Biochemist: The target is a cystatin domain-containing protein from Diphyllobothriidae, and the binder is a nanobody.

Target: MPGGWRPLSQVEMNSETFREAVTASLEELGDESRGCCSYFLQKVLSGTQQTVAGVRYEWFMKVYPVLLSSNRGCAEVCNAASEETPTYSASAWVKPYADPKKVEVSVRQV

Starting nanobody: EVQLVESGGGVVQPGRSLRLSCAASGFTFSDYIMHWVRQAPGKGLEWIGNIFVDGTTLYNPSLKSLVTISRDDSTNTLYLQMNSLRAEDTAIYYCARPSDDDNFWTTDPRAFAYWGKGTLVTVSS

Backbone model:
């Protein structure tokens, strides 16, 4: 495994630290929608982790939106009309403690 | 044969609390992530939350102040405690379990293989 990264096992996918990482990524998507929708995990497709000071994750997931507002632009902002559940690429650093945040996350649709 | 049976529904006044139960049989209950889902009249399925095998929980952010999920592995029973109920909480409440091949967490009700028949909660003055 390059750079000390290893595949996530099913046990690790259900771990508290990975759940924190996924939850933070969904909150980030929600924040980017500016109140238009909440985002919900359909499935984690695959991922890797690296143990450093804390844990670093990279993963792919299927995530769907649920509209919170009927405002005209919200369906487009959230891609809520899509027939296929979108795939997102995400990374996170779950730190031992907050500095300034406990979980630093990046997520984008691919 | 996997069976899930919800109970504890009924008519309650706004502001009151209610505890639902889900009796599980036909599988090793303690090995599975368990979920609660609801469906309000004329609405789609709404995931409420889950409880992992280690007893930790995740909740739908819009419902997290209303609900608490717990499990008792010695009696094969899943619980949903609901507080400060409002009219919009009127729904059929279901418990659900993942398939044998996919015992991993998800918040999408379409991924669950086994469902109870549901129990109706009506919040009305």
């Amino acid at each position: 495994m390059p750079g000390g990264w290893r595949p996530l096992s099913q046990v690790e996918m259900n771990s508290e630290t990975f759940r924190e990482a996924v939850t933070a990524s969904l909150e980030e998507l929600g924040d980017e929608s500016r109140g238009c929708c909440s985002y919900f995990l359909q499935k984690v497709l695959s991922g890797t982790q690296q143990t450093v000071a804390g844990v670093r994750y990279e993963w792919f997931m299927k995530v769907y939106p649920v509209l919170l507002s009927s405002n005209r632009g919200c369906a487009e902002v959230c891609n809520a009309a899509s027939e296929e559940t979108p795939t997102y690429s995400a990374s996170a650093w779950v730190k031992p403690y907050a500095d300034p945040k406990k979980v630093e996350v990046s997520v984008r649709q691919v | 044969e996997v069976q899930l049976v919800e109970s504890g529904g009924g008519v309650v006044q706004p502001g009151r609390s209610l505890r639902l139960s889900c009796a599980a049989s036909g599988f090793t209950f303690s090995d599975y992530i368990m979920h609660w889902v609801r469906q309000a009249p004329g609405k789609g399925l709404e995931w409420i939350g889950n409880i992992f095998v280690d007893g930790t929980t995740l909740y739908n952010p819009s419902l997290k102040s209303l609900v608490t999920i717990s499990r008792d592995d010695s009696t094969n029973t899943l619980y949903l405690q609901m507080n400060s109920l409002r009219a919009e909480d009127t729904a059929i409440y279901y418990c659900a379990r993942p398939s044998d091949d996919d015992n991993f967490w998800t918040t999408d009700p379409r991924a669950f293989a086994y469902w109870g028949k549901g129990t109706l909660v009506t919040v009305s003055s």

How does the nanobody sit?

Structural biologist: All structures and binding outcomes here are computed, not measured. Numbering runs sequentially along each chain, without an antibody scheme. CDR3 lies against the target strand carrying Phe40, Leu41 and Gln42, with its own Trp105 reaching between that strand and a helix. CDR2 meets the target's helical Arg19, and framework residues cover Phe40.

Biochemist: In CDR3, Thr107 touches the target's Phe40 and hydrogen-bonds to Leu41 and Tyr64. By your best estimate, does T107I strengthen, weaken or preserve binding?

Structural biologist: Weakens it greatly, by this estimate. No reliable pose emerges. Isoleucine lacks the hydroxyl that bonds to Leu41's backbone, which may explain the loss.

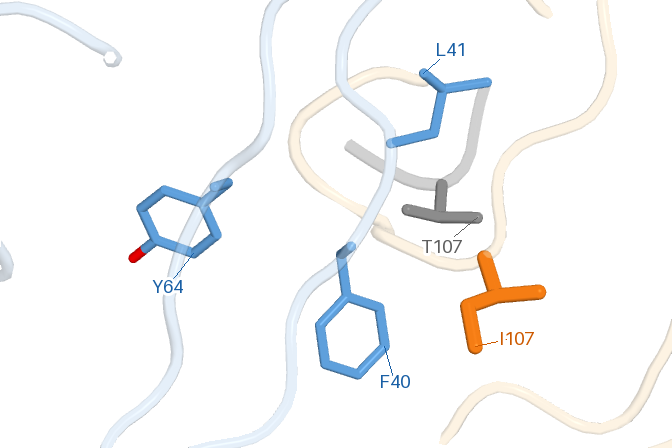
T107I beside target Phe40, Leu41 and Tyr64, with the old side chain gray, the new orange and target residues blue. The close-ups each come from a single predicted structure, whose polar contacts are dashed; a bond that most other predictions lack is treated as absent in the text.

Biochemist: Phe104 in CDR3 only grazes the target's Gln10, Asn14 and Lys43. What is the expected outcome of F104V?

Structural biologist: Probably improved binding, so this candidate becomes the current lead. Valine nestles against target Gln10 and Met13, and the binder's Phe52 gains contact with Asn14. A compact side chain seems to seat better here.

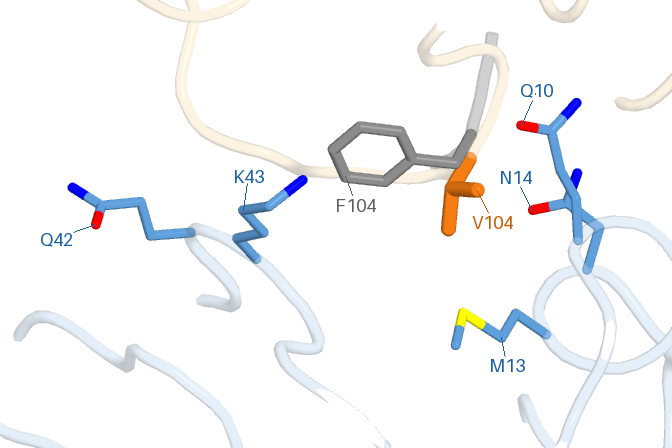
F104V with target Gln10, Met13, Asn14 and Lys43.

Biochemist: Leu58 in CDR2 rests against target Arg19. Is L58N deleterious to binding?

Structural biologist: Yes, severely so in the prediction, which leaves the binder's placement uncertain. Polar asparagine probably cannot replace leucine against the hydrocarbon stretch of arginine.

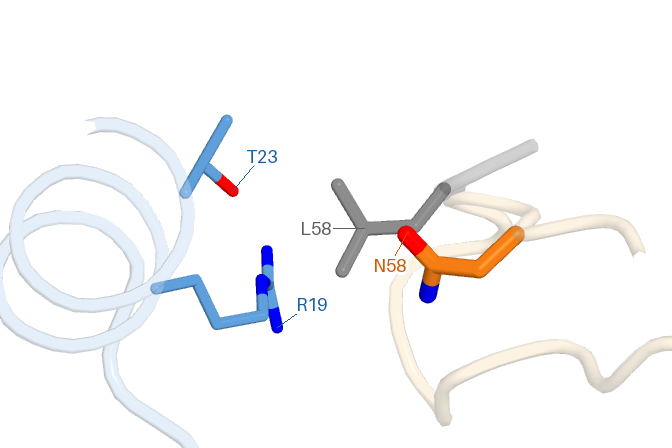
L58N with target Arg19 and Thr23.

Biochemist: Phe52 in CDR2 lies against target Asn14 and Arg19. Would F52W count as affinity-maturing?

Structural biologist: No, it sharply erodes predicted affinity. There is no dependable pose to inspect, but the larger indole may not fit.

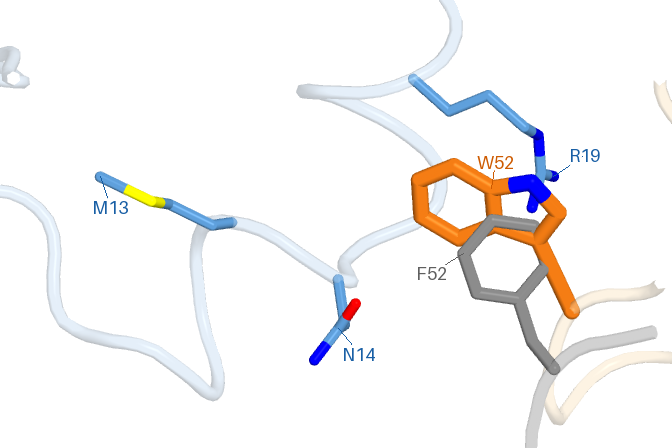
F52W with target Met13, Asn14 and Arg19.

Biochemist: In the current lead, Thr107's side chain bonds to target Tyr64 as well as Leu41's backbone. What is your estimate for T107L: stronger, weaker or preserved binding?

Structural biologist: Much weaker, by this estimate. Leucine contacts target Phe40 and Leu41 and keeps the main-chain hydrogen bonds, but the side-chain bonds disappear. Nonpolar contact alone apparently cannot compensate.

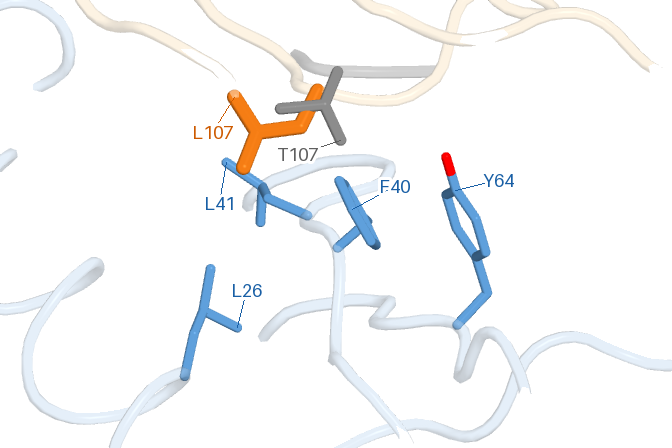
T107L with target Leu26, Phe40, Leu41 and Tyr64.

Biochemist: What outcome is expected from F52Y, which adds a hydroxyl to the ring touching target Asn14 and Arg19?

Structural biologist: Probably greatly diminished binding, with no trustworthy arrangement of the complex. The hydroxyl may crowd the site or be buried without a partner.

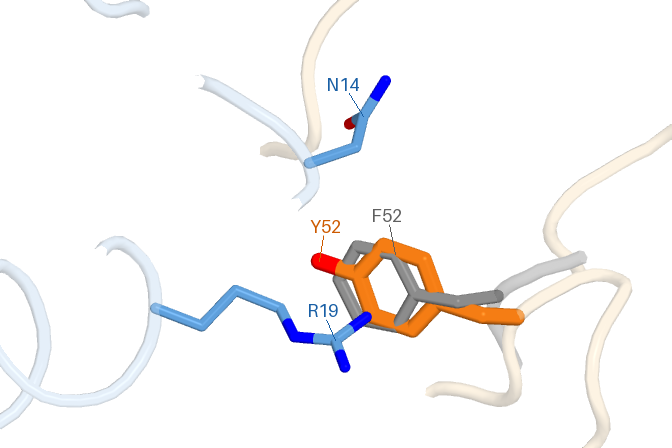
F52Y with target Asn14 and Arg19.

Biochemist: Asp108 in CDR3 hydrogen-bonds to target Gln42 and sits against it and Tyr64. Is D108H deleterious?

Structural biologist: Yes, it is predicted to be highly deleterious, and the docking becomes uncertain. A bulkier, mostly neutral ring probably cannot reproduce the carboxylate's bond to Gln42.

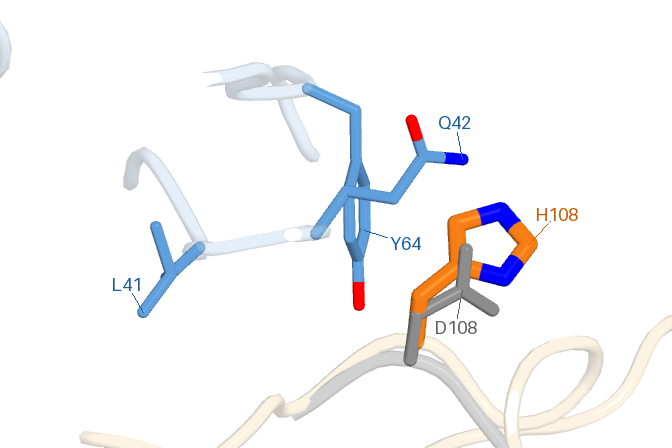
D108H with target Leu41, Gln42 and Tyr64.

Biochemist: F52Q replaces the ring against target Asn14 and Arg19 with an amide. Would that mutation mature affinity?

Structural biologist: No, computed affinity falls steeply, and no clear binding mode remains. Glutamine can hydrogen-bond, but these neighbours may prefer a flat, nonpolar face.

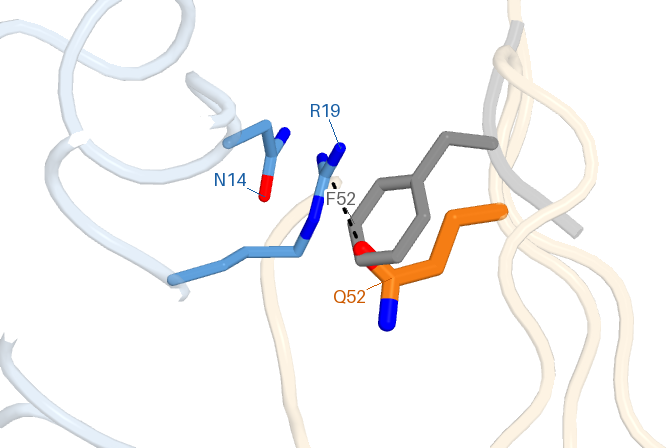
F52Q with target Asn14 and Arg19.

Biochemist: The current lead's Val104 contacts target Gln10 and Met13. Do you estimate that V104Y strengthens, weakens or preserves binding?

Structural biologist: Weakens it substantially, by this estimate. Tyrosine keeps Gln10 but loses Met13, and the binder's Phe52 loses target Asn14. As with the original phenylalanine, a large ring seems to hinder close seating.

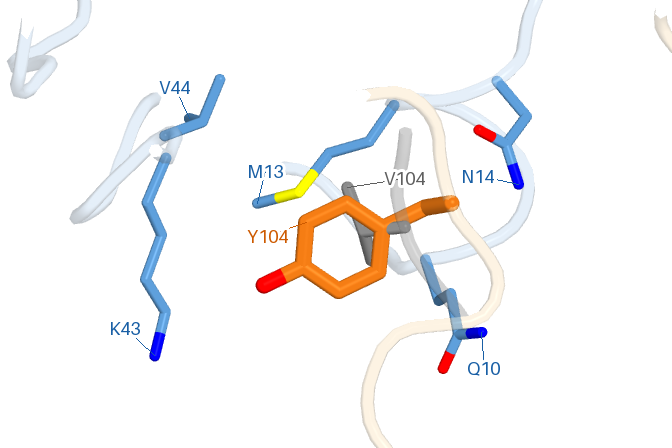
V104Y with target Gln10, Met13, Asn14 and Lys43.

Biochemist: What is the expected outcome of F52T, putting a short, branched residue where phenylalanine meets target Asn14 and Arg19?

Structural biologist: Probably much poorer binding. The complex cannot be modelled reliably, but threonine is plausibly too short to cover the same surface.

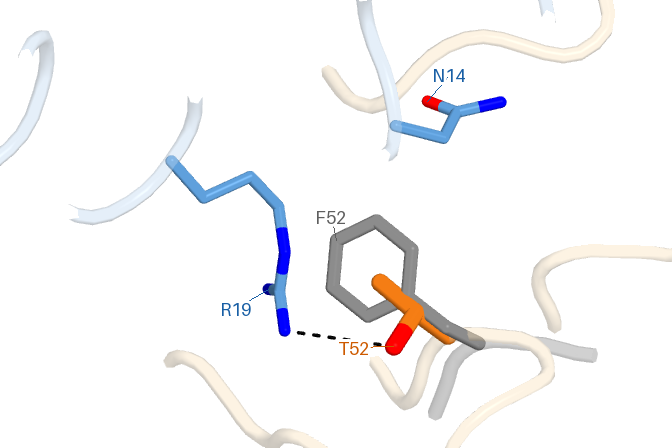
F52T with target Asn14 and Arg19.

Biochemist: Asp102 in CDR3 forms a salt bridge with target Lys43. Is D102S deleterious?

Structural biologist: Yes, strongly, according to the prediction. Serine makes no lasting contact with the target, and losing the charge pair is the likely cost.

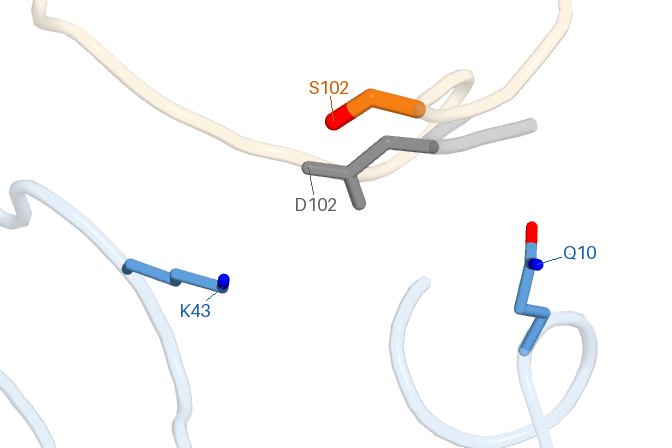
D102S with target Gln10 and Lys43.

Biochemist: Would D108T, replacing the aspartate against target Gln42 and Tyr64, be considered affinity-maturing?

Structural biologist: No, it badly erodes modelled affinity and leaves the pose unresolved. Threonine and histidine are both polar, so aspartate's particular shape or charge appears to matter.

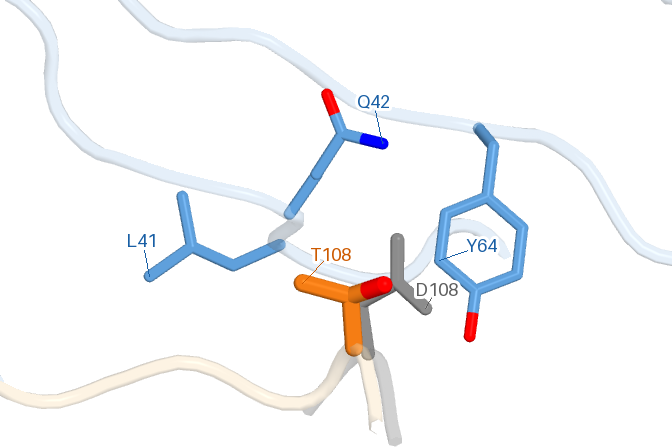
D108T with target Leu41, Gln42 and Tyr64.

Biochemist: V104P changes the valine touching target Gln10 and Met13. Is your estimate stronger, weaker or preserved binding?

Structural biologist: Far weaker, by this estimate, and without a convincing placement. Proline is compact, but it restricts the backbone and removes an amide hydrogen, possibly distorting CDR3.

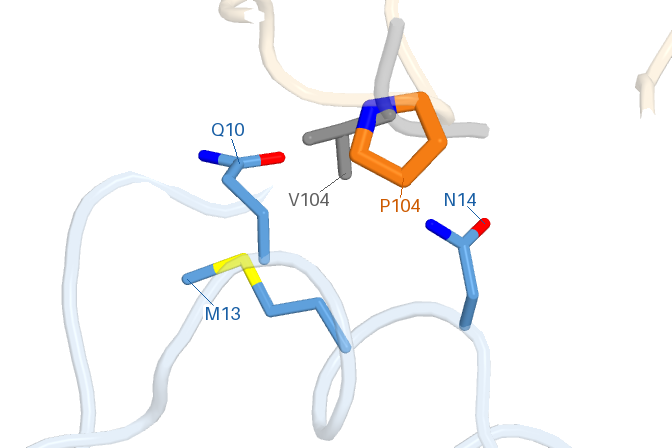
V104P with target Gln10, Met13 and Asn14.

Biochemist: Thr56 in CDR2 hydrogen-bonds to target Arg19. What do you expect from T56G?

Structural biologist: Probably improved binding, and this candidate, retaining F104V, becomes the current lead. Glycine loses the bond and only brushes Arg19, so the contacts do not explain the gain. Extra room or backbone freedom might help.

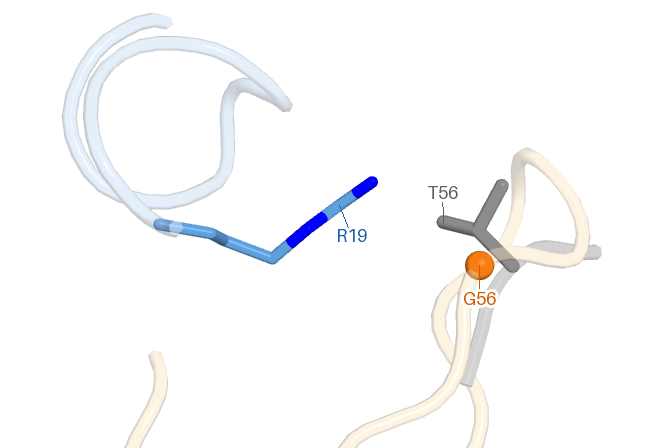
T56G with target Arg19.

Biochemist: F52G removes the side chain lying against target Asn14 and Arg19. Is it deleterious?

Structural biologist: Yes, the predicted loss is large, with no well-defined complex. Since larger, smaller and more polar replacements all fare poorly, the site seems to suit phenylalanine specifically.

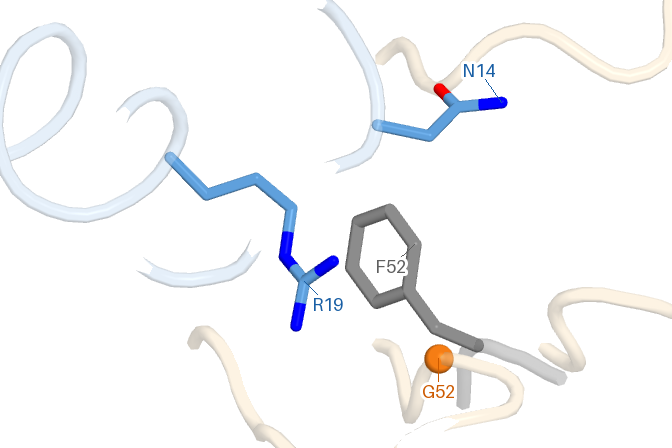
F52G with target Asn14 and Arg19.

Biochemist: The binder's Thr107 still touches target Phe40 and bonds to Leu41 and Tyr64. Would T107Q be affinity-maturing?

Structural biologist: Yes, it matures predicted affinity and joins the current lead. Glutamine adds packing against Leu41 and keeps the side-chain bond to its backbone, which isoleucine and leucine cannot make. That combination probably outweighs losing the side-chain bond to Tyr64 and the contacts of binder Phe52 with target Asn14 and binder Leu58 with target Arg19.

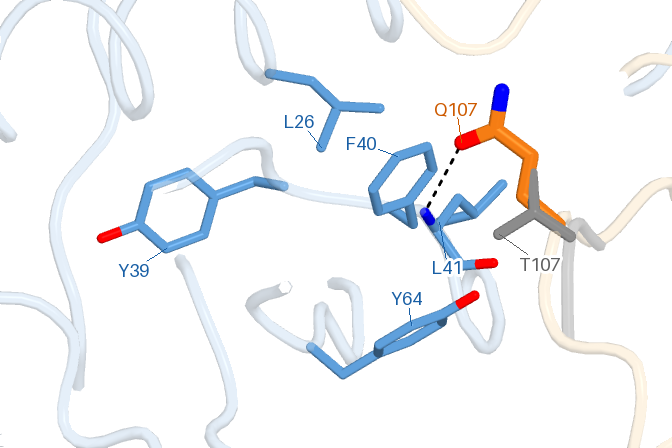
T107Q with target Phe40, Leu41 and Tyr64.

Biochemist: Which candidate ranks best overall?

Structural biologist: The one combining F104V, T56G and T107Q. It is predicted to bind far better than the start, with a confidently modelled interface.

Its sequence: EVQLVESGGGVVQPGRSLRLSCAASGFTFSDYIMHWVRQAPGKGLEWIGNIFVDGGTLYNPSLKSLVTISRDDSTNTLYLQMNSLRAEDTAIYYCARPSDDDNVWTQDPRAFAYWGKGTLVTVSS

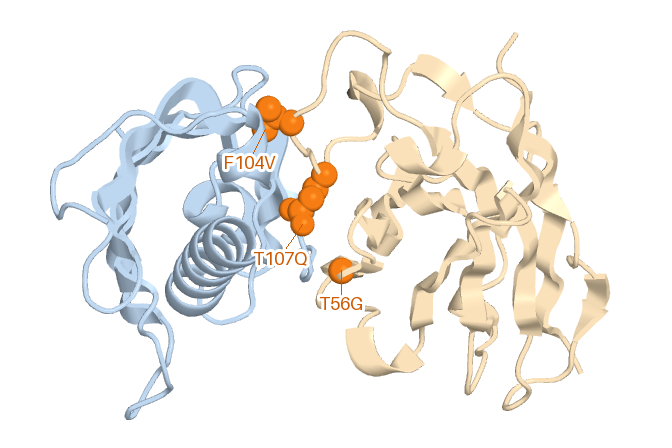
The whole final complex, with the target pale blue, the binder pale orange and side chains that differ from the start as orange spheres.

Biochemist: What does this target want from a binder?

Structural biologist: The predictions favor a CDR3 that hydrogen-bonds to the target's backbone while covering nearby side chains. The binder's bulky Trp105 bonds to target Met13 and contacts Asn14, Arg19, Val22 and Leu41. Its polar Thr106 and Gln107 engage the strand's backbone, Asp108 bonds to target Gln42, and compact Val104 fits against target Gln10 and Met13.

Around target Arg19, they favor the binder's aromatic Phe52, a salt bridge from Asp54, and glycine over threonine at 56. Framework Trp47, Asn60 and Pro61 cover target Phe40. The binder's Leu58 and Asp102 also look worth keeping, although their earlier contacts are absent from the final model.

They disfavor aromatics or proline at 104, purely nonpolar side chains at 107, and every replacement tried for Phe52 or Asp108.